# Recognizing a strand and its neighboring helix on AsnC

A tyrosine projects from a helix beside a β-strand in the regulatory protein AsnC of Roseovarius, offering both a ring to pack against and a hydroxyl for hydrogen bonding. An 80-residue minibinder is modelled against this site. All structures and outcomes here come from computation rather than measurement.

Target sequence: MHLDDTDRRILRQYQHDPTLGPADLAELAGVTPATCARRLDRMAQAGLLRGNHAVIDWAALGYSVEVSLRITLDKTVPNAFDAFTEAARAIPEVLEIQSFLGRVDTRLSVIARDMAHYQEIYRTAILTLPHITDIEALMHVARIKTDEVLPL

Starting binder: GYDVEVRVTQLAPGVYRLELRIRDERGNERNVTVLAEIRGNVAIVEFRDRKGRRIRHELVVEEPLTLEEVIRFATMLVVN

Predicted complex (target, then binder):
Amino acid sequence: MHLDDTDRRILRQYQHDPTLGPADLAELAGVTPATCARRLDRMAQAGLLRGNHAVIDWAALGYSVEVSLRITLDKTVPNAFDAFTEAARAIPEVLEIQSFLGRVDTRLSVIARDMAHYQEIYRTAILTLPHITDIEALMHVARIKTDEVLPL
Amino acid sequence: GYDVEVRVTQLAPGVYRLELRIRDERGNERNVTVLAEIRGNVAIVEFRDRKGRRIRHELVVEEPLTLEEVIRFATMLVVN
């Protein structure tokens, strides 16, 4: 899908506040409401707009620990990645799962209330995942830039 | 519950070998060697767990870490 300047103006405003009413969004983007709606519908049908969800500050809910787990799987096991990711998806405290082609096969983002809670997750949910040969855990210090705003 | 004995060997400034002997409530014992590096407020611990998996874990805090704090952290990881 190719985006023109009109599409980019709409997306620029939309990504900052997807709760804007159609008229407000159109006004900010410098288009008519009808044009705005048609362009957004086209983008949604093309799969560019994947949806909306609430963004909740987990630190405010008392999750003070975040750990990035870099995991290497047993390369000799057929379907190790599929078995691992199926099990990992079921862990509520795992917020992200990513795959790689290097020494590290996958990365999990894990949140916990405190180190004791992290130890519990580690013992009961992480160590029981199938086919792990290496775990490298990096504790997050800070999120320096977390903008989900695209350069449009 | 578990009981842990720790023997510490300093390999270099800020680098330690921790030899943990862990005894569970049933009397089973296992020995784990942990390599620990401490640099101010950051520590890295590395060991092989009882399934032979290589575990390397960072600990980052706001104030400089003591060896005792790092031993406590390593023990928490090792006993699981």
């Amino acid at each position: 899908m190719h985006l023109d300047d009109t599409d980019r103006r709409i997306l620029r405003q939309y990504q900052h506040d997807p709760t804007l009413g159609p008229a407000d969004l159109a006004e900010l983007a410098g288009v008519t409401p009808a044009t705005c709606a048609r362009r957004l519908d086209r983008m949604a049908q093309a799969g560019l707009l994947r949806g909306n969800h609430a963004v909740i500050d987990w630190a405010a809910l008392g999750y003070s620990v975040e750990v990035s787990l870099r995991i290497t799987l047993d390369k000799t096991v057929p379907n190790a990645f599929d078995a691992f990711t199926e099990a990992a998806r079921a862990i509520p405290e795992v917020l992200e799962i990513q795959s790689f082609l290097g020494r590290v096969d996958t990365r999990l983002s894990v949140i916990a209330r405190d180190m004791a809670h992290y130890q519990e997750i580690y013992r009961t949910a992480i160590l029981t995942l199938p086919h792990i040969t290496d775990i490298e855990a990096l504790m997050h210090v800070a999120r320096i830039k977390t903008d989900e705003v695209l350069p449009l | 519950g578990y009981d842990v004995e720790v023997r510490v060997t300093q390999l270099a400034p800020g680098v330690y070998r921790l030899e943990l002997r862990i005894r569970d409530e049933r009397g089973n014992e296992r020995n784990v060697t942990v390599l620990a590096e401490i640099r101010g407020n950051v520590a890295i611990v590395e060991f092989r767990d009882r399934k032979g998996r290589r575990i390397r874990h960072e600990l980052v805090v706001e104030e400089p870490l003591t060896l005792e704090e790092v031993i406590r952290f390593a023990t928490m990881l090792v006993v699981n």

The binder's fifth strand pairs with the target backbone from T133 to A137, and its H57 meets the tyrosine, Y118. The binder's helix rests against target M115, Q119, Y122 and R123. Every replacement is made in the parent, the best binder so far. Residues numbered above 80 always belong to the target.

## Step 1: H57→M

Binder H57 hydrogen-bonds to Y118 and lies against it and A137. For the binder carrying H57→M, predicted association is strongly disfavored relative to the parent. No reliable pose emerges, perhaps because methionine supplies neither a ring nor a good hydrogen-bonding group.

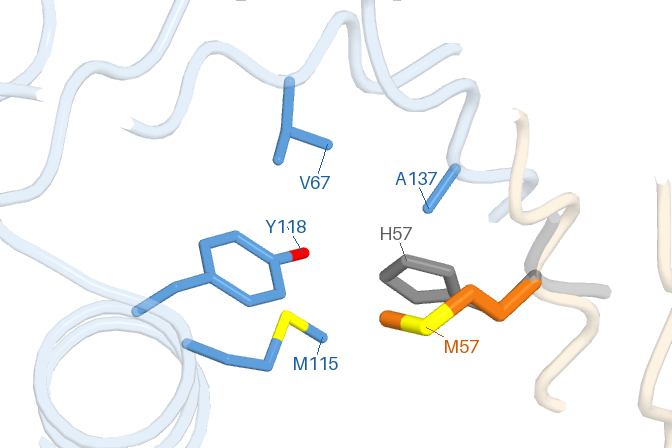
H57→M, with the old side chain gray, the new one orange, and target V67, M115, Y118 and A137 blue. Dashes in these pictures mark polar contacts in a single prediction; only those that persist from model to model count as bonds in the text.

## Step 2: R53→L + E58→A + M76→Y + N80→L

On the binder's strand, R53 hydrogen-bonds to the L127 backbone and E58 touches L138. Helical M76 and terminal N80 both meet Q119. The variant is predicted to bind far less tightly than the parent. Its placement is uncertain, and no single replacement can be blamed.

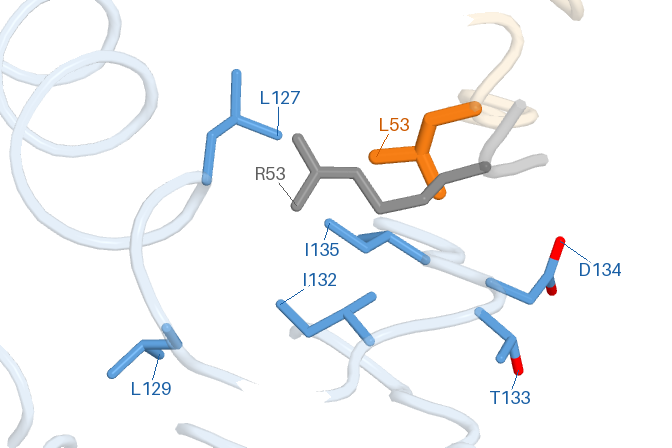
R53→L near target L127, I132 and T133.

## Step 3: I55→L

I55 sits across the paired strands from target I135. In the prediction, I55→L seems to diminish affinity. The model settles on no clear complex; β-branched isoleucine may support the strand better than leucine does.

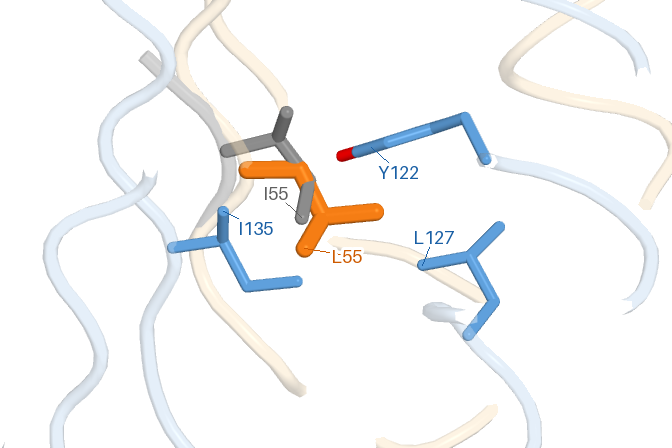
I55→L near target Y122, L127 and I135.

## Step 4: D49→H + N80→W

D49, on the fourth strand, grazes L127, while N80 contacts Q119 and R123. With both replaced, the binder is expected to bind much less tightly. Without a dependable pose, the lost charge and added bulk remain equally plausible causes.

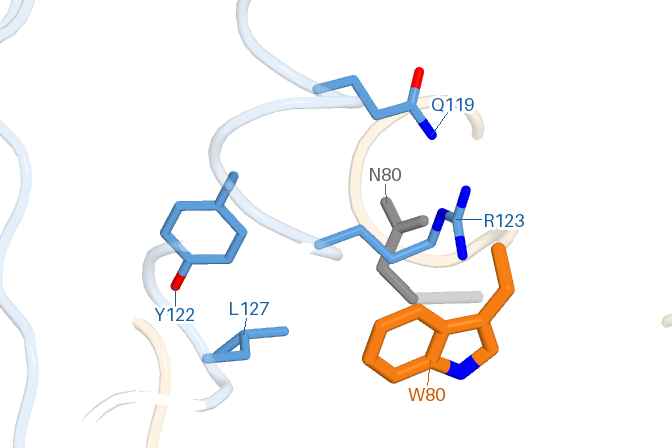
N80→W near target Q119, Y122 and R123.

## Step 5: N80→Y

Only N80, the chain end lying against Q119 and R123, changes here. For this binder, predicted association is on par with the parent, which is retained. Tyrosine keeps R123 but leaves Q119, suggesting that a ring is tolerated without benefit.

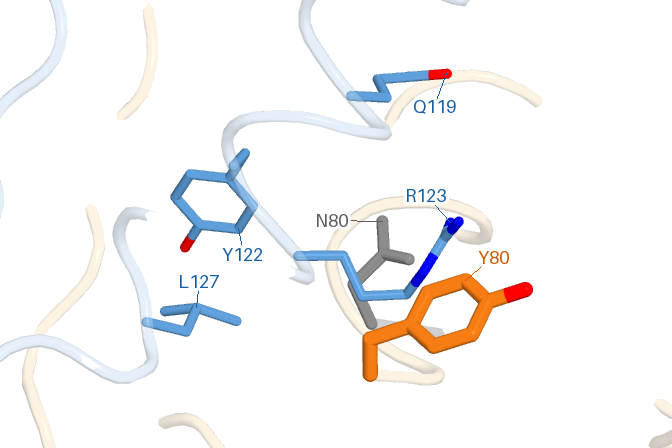
N80→Y near target Q119, Y122 and R123.

## Step 6: R53→K + R54→A + E58→N + F73→L

R53 bonds to the L127 backbone, R54 forms a salt bridge with D134, E58 touches L138, and helical F73 meets M115. The modelled complex is far weaker than the parent's. Its geometry is unresolved; losing the arginines' polar contacts may contribute.

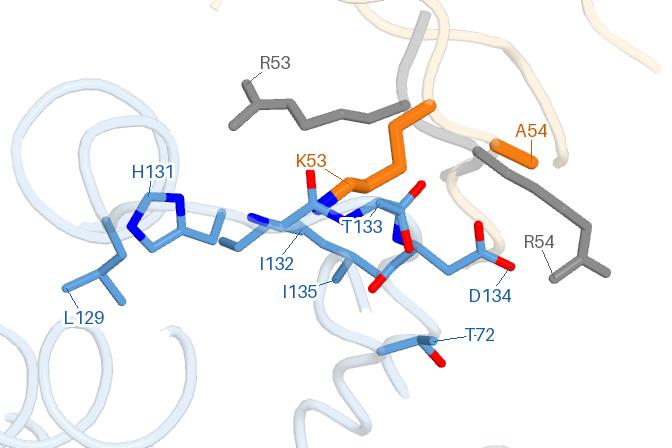
R53→K + R54→A, overlaid on the parent's pose, near target I132, T133 and D134.

## Step 7: R56→N + E58→L + V60→E + F73→I

Along the strand, R56 forms a salt bridge with E136, E58 touches L138 and V60 touches V141; F73 rests on M115. Together the replacements seem to leave predicted affinity intact, and the parent stays.

N56 loses the salt bridge and I73 only brushes M115. However, L58 extends backbone pairing to M139, the E60 backbone bonds to H140, and binder L59 settles against M139. Gains and losses probably cancel.

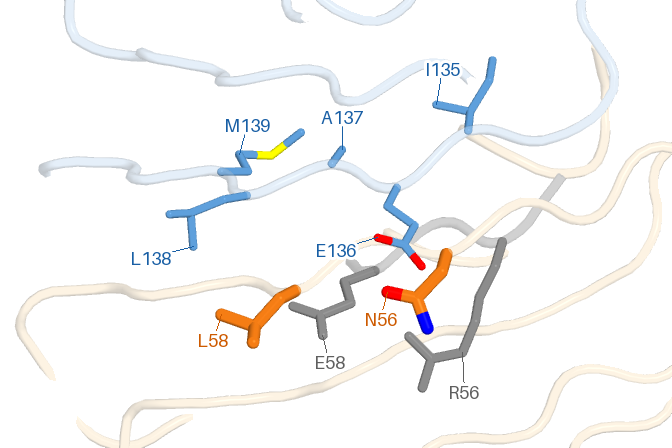
R56→N + E58→L opposite target I135 through M139.

## Step 8: R53→Y + L59→E

R53 reaches L127, I132 and T133, while L59, further along the strand, skims M139. With this pair of replacements, the binder is expected to bind much less tightly. No convincing pose results. Tyrosine may fail to reproduce arginine's hydrogen bond, and glutamate may be a poor neighbor for methionine.

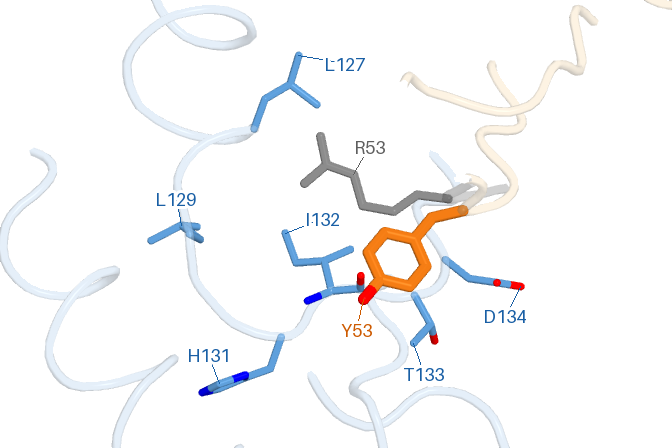
R53→Y, overlaid on the parent's pose, near target L127, I132 and T133.

## Step 9: R56→E

R56 pairs through its backbone with I135 and A137 and forms a salt bridge with E136. For the binder carrying R56→E, predicted association is favored, making it the new parent.

Backbone pairing persists, although E56 now lies near the like-charged E136. Binder R54 gains a salt bridge to E136 and V60 reaches M139, while R53 loses its packing against L127. These shifts may outweigh the repulsion, without implying that the site prefers an acid.

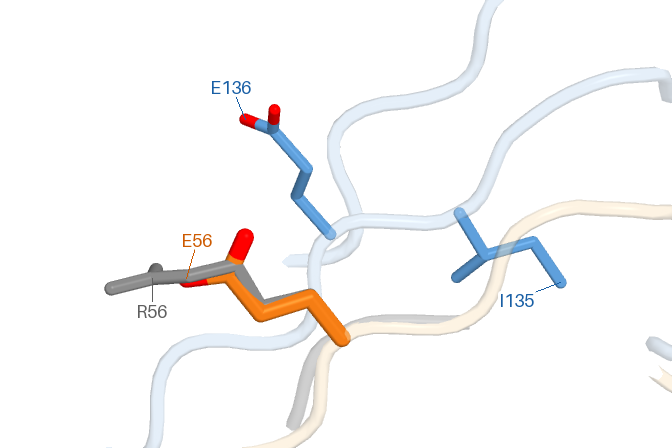
R56→E opposite target I135 and E136.

## Step 10: I55→V + H57→W

I55 contacts I135, and H57 bonds to Y118. The variant is computed to bind far less tightly than the parent. It cannot be placed reliably. Valine may be too short or tryptophan too broad, but the effects are not separated.

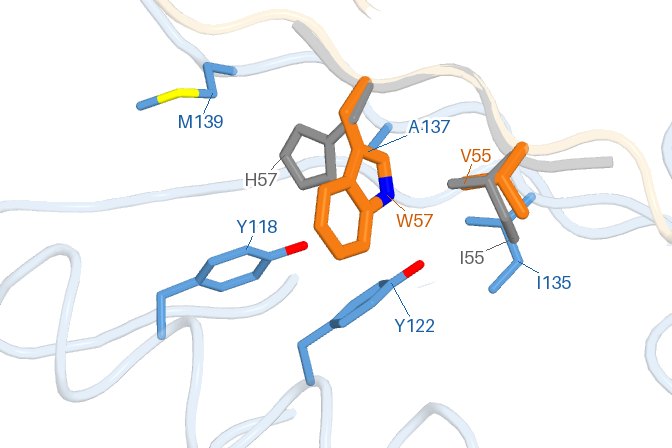
I55→V + H57→W, overlaid on the parent's pose, near target Y118, I135 and A137.

## Step 11: H57→M + L77→F

H57 engages Y118 and A137, while L77, on the binder's helix, touches Y122. The pair seems to enhance predicted affinity and is carried forward.

M57 gives up the hydrogen bond and lies against A137 and M139, while F77 spreads across M115, Y118, Q119 and Y122. Since H57→M fares badly in step 1, phenylalanine plausibly compensates by covering Y118, though position 56 also differs between the two backgrounds.

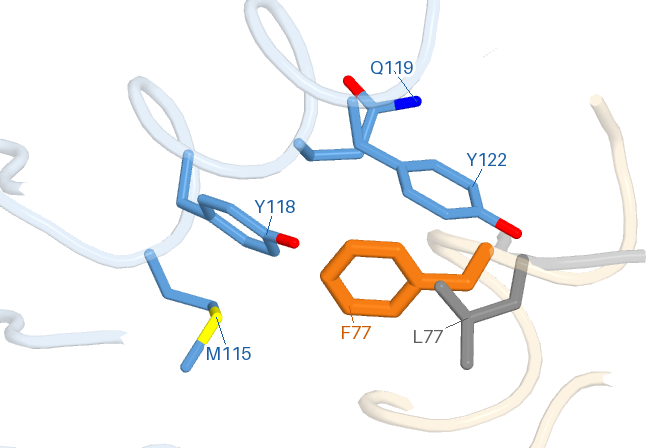
L77→F near target M115, Y118, Q119 and Y122.

## Step 12: M57→Y + F77→L

M57 contacts the target strand, and F77 the target helix. With these replacements, the binder is expected to bind more tightly, and it becomes the parent.

Y57 hydrogen-bonds to Y118 and nestles among Y118, Y122, A137 and M139; L77 again touches only Y122. This design differs from that of step 9 only at position 57, so the predictions prefer tyrosine to histidine, probably because it keeps a hydrogen bond while bridging helix and strand more fully.

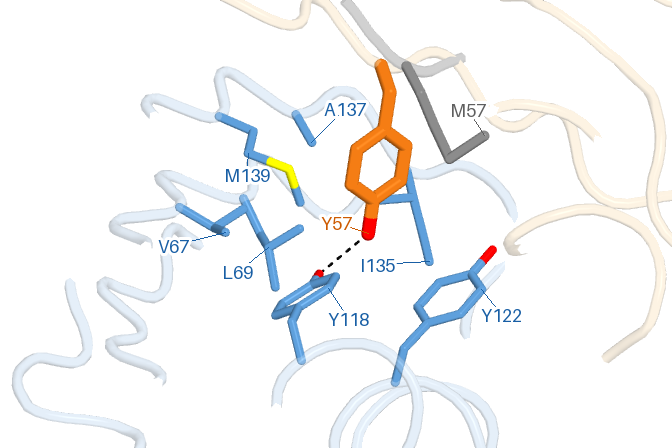
M57→Y among target Y118, Y122, A137 and M139.

## Step 13: E56→A + E63→D + M76→T + L77→V

E56 faces E136, loop residue E63 has no lasting contact, M76 meets M115 and Q119, and L77 meets Y122. For this variant, predicted association is strongly disfavored. No trustworthy pose remains. Short, β-branched threonine and valine may both weaken the binder's helix and reduce its reach.

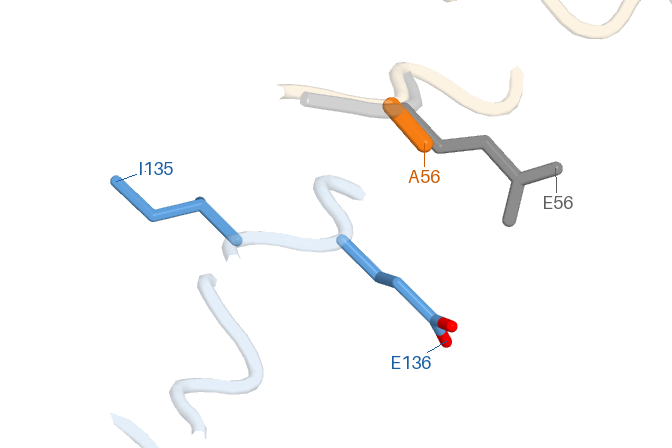
E56→A opposite target I135 and E136.

## Step 14: R53→F + E58→M

R53 bonds to the L127 backbone, and E58 lies against L138. The modelled complex is much weaker than the parent's. Its arrangement is uncertain, but phenylalanine's side chain cannot donate a hydrogen bond, making position 53 a reasonable suspect.

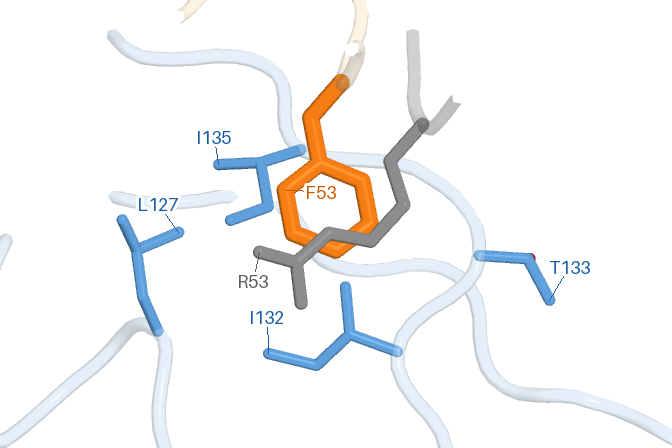
R53→F near target L127, I132 and T133.

## Step 15: I55→Y + F73→E

I55 touches I135, while F73 rests on M115 and M139. The pair seems to diminish predicted affinity sharply. No clear pose is found; crowding at position 55 or a charge beside the methionines could be responsible.

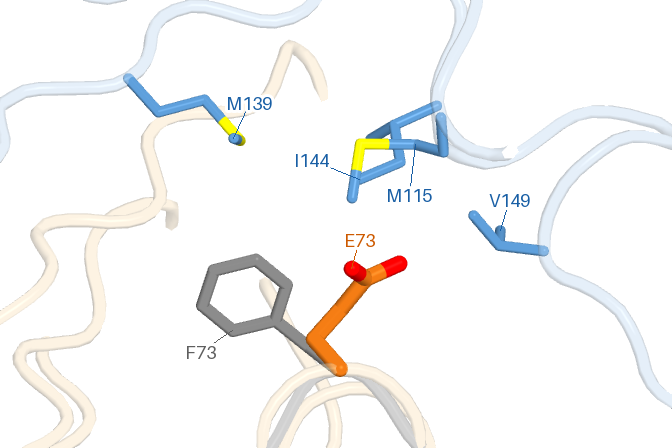
F73→E, overlaid on the parent's pose, near target M115 and M139.

## Step 16: E19→D + V78→A

Neither E19, on the second strand, nor helical V78 steadily contacts the target. With both replaced, the binder is expected to bind about as tightly, and the parent is kept. The new residues also stay off the interface, and a contact between binder E62 and R143 brings no evident advantage.

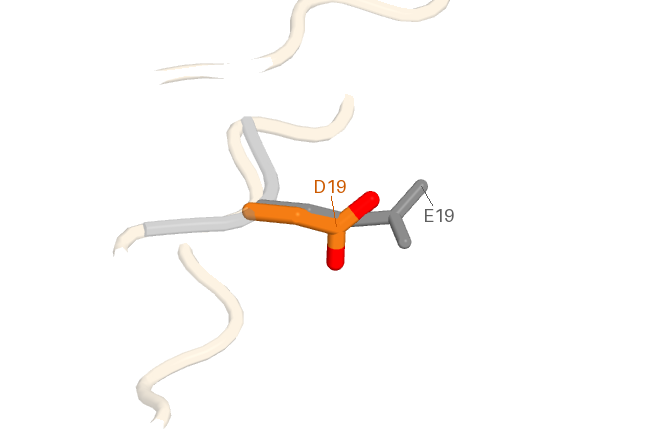
E19→D, with no target residue close enough to draw.

## Step 17: R72→Y

R72 lies on the binder's helix without a persistent target contact. For the binder carrying R72→Y, predicted association is strongly disfavored. Tyrosine does reach target L150, so the contacts leave the decline unexplained.

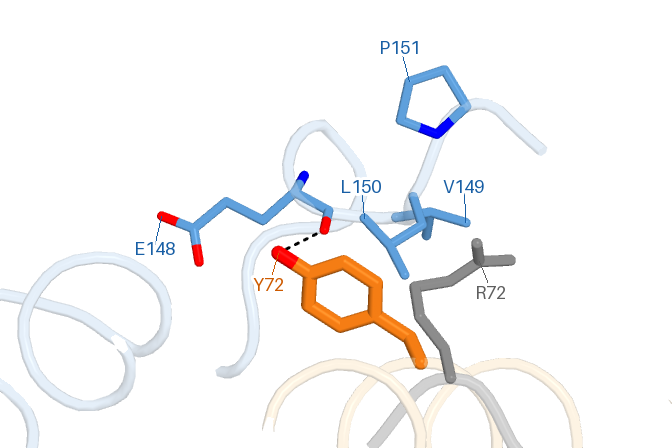
R72→Y near target E148 through P151.

## Step 18: V8→P + I44→V + E56→R + V78→A

V8 and I44, on the first and fourth strands, lie off the interface, as does V78. E56 sits near the like-charged E136. The variant is predicted to bind more tightly than the parent and replaces it.

R56 keeps the backbone pairing and removes the repulsion, without regaining its salt bridge. Binder E62 touches R143 and bonds to its backbone, while N80 trades Y122 for L127. Because the opposite charge reversal is favored in step 9, position 56 may depend on context, or the distant replacements may adjust the fold.

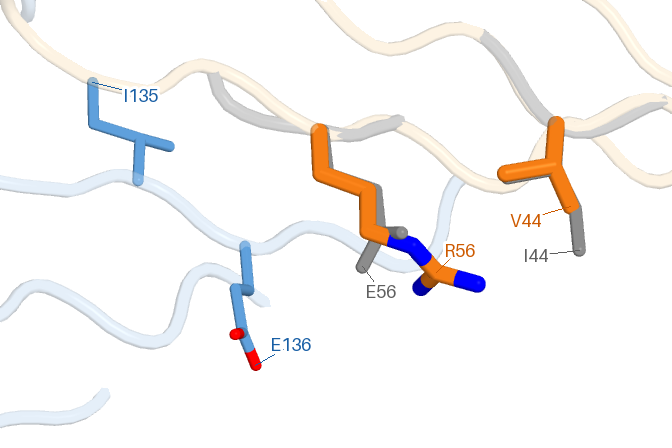
E56→R + I44→V, with target I135 and E136.

## Step 19: R53→A + E58→L

R53 bonds to the L127 backbone and contacts I132 and T133; E58 touches L138. With these replacements, the binder is expected to bind far less tightly. No secure pose emerges. L58 is accommodated in step 7, so losing arginine is the likelier cause.

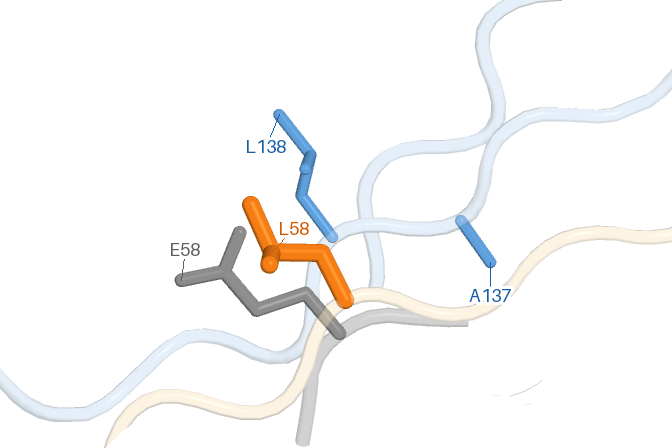
E58→L opposite target A137 and L138.

## What the target asks of a binder

The best design is that of step 18, predicted to bind far better than the start, with a confidently modelled interface. Its net changes are V8→P + I44→V + H57→Y + V78→A.

Final binder: GYDVEVRPTQLAPGVYRLELRIRDERGNERNVTVLAEIRGNVAVVEFRDRKGRRIRYELVVEEPLTLEEVIRFATMLAVN

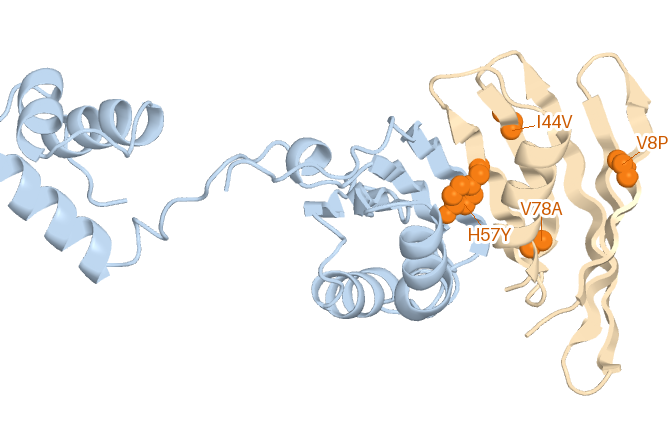
The final complex, with the target pale blue, the binder pale orange, and side chains that differ from the start as orange spheres.

The predictions favor a binder strand, positions 54 to 60, whose backbone pairs with the target from T133 to V141. At its center they favor tyrosine at 57, bonded to Y118 and packed between the target's helix and strand. Isoleucine suits position 55, opposite I135. Arginine appears valuable at 53, where it reaches the L127 backbone: every variant lacking it fares far worse, though each carries other changes. R54 lies against D134, and E62 extends the interface to R143. Positions 56 and 58 seem more permissive, provided backbone pairing survives.

On the binder's helix, the favored design keeps sizeable hydrophobic residues: F73 against M115 and M139, M76 against M115 and Q119, and L77 against Y122.

The predictions disfavor leucine at 55, tyrosine at 72, and methionine at 57 when introduced alone. Less directly, the combined replacements caution against tryptophan at 57 or 80, acids at 59 or 73, and short β-branched residues at 76 and 77.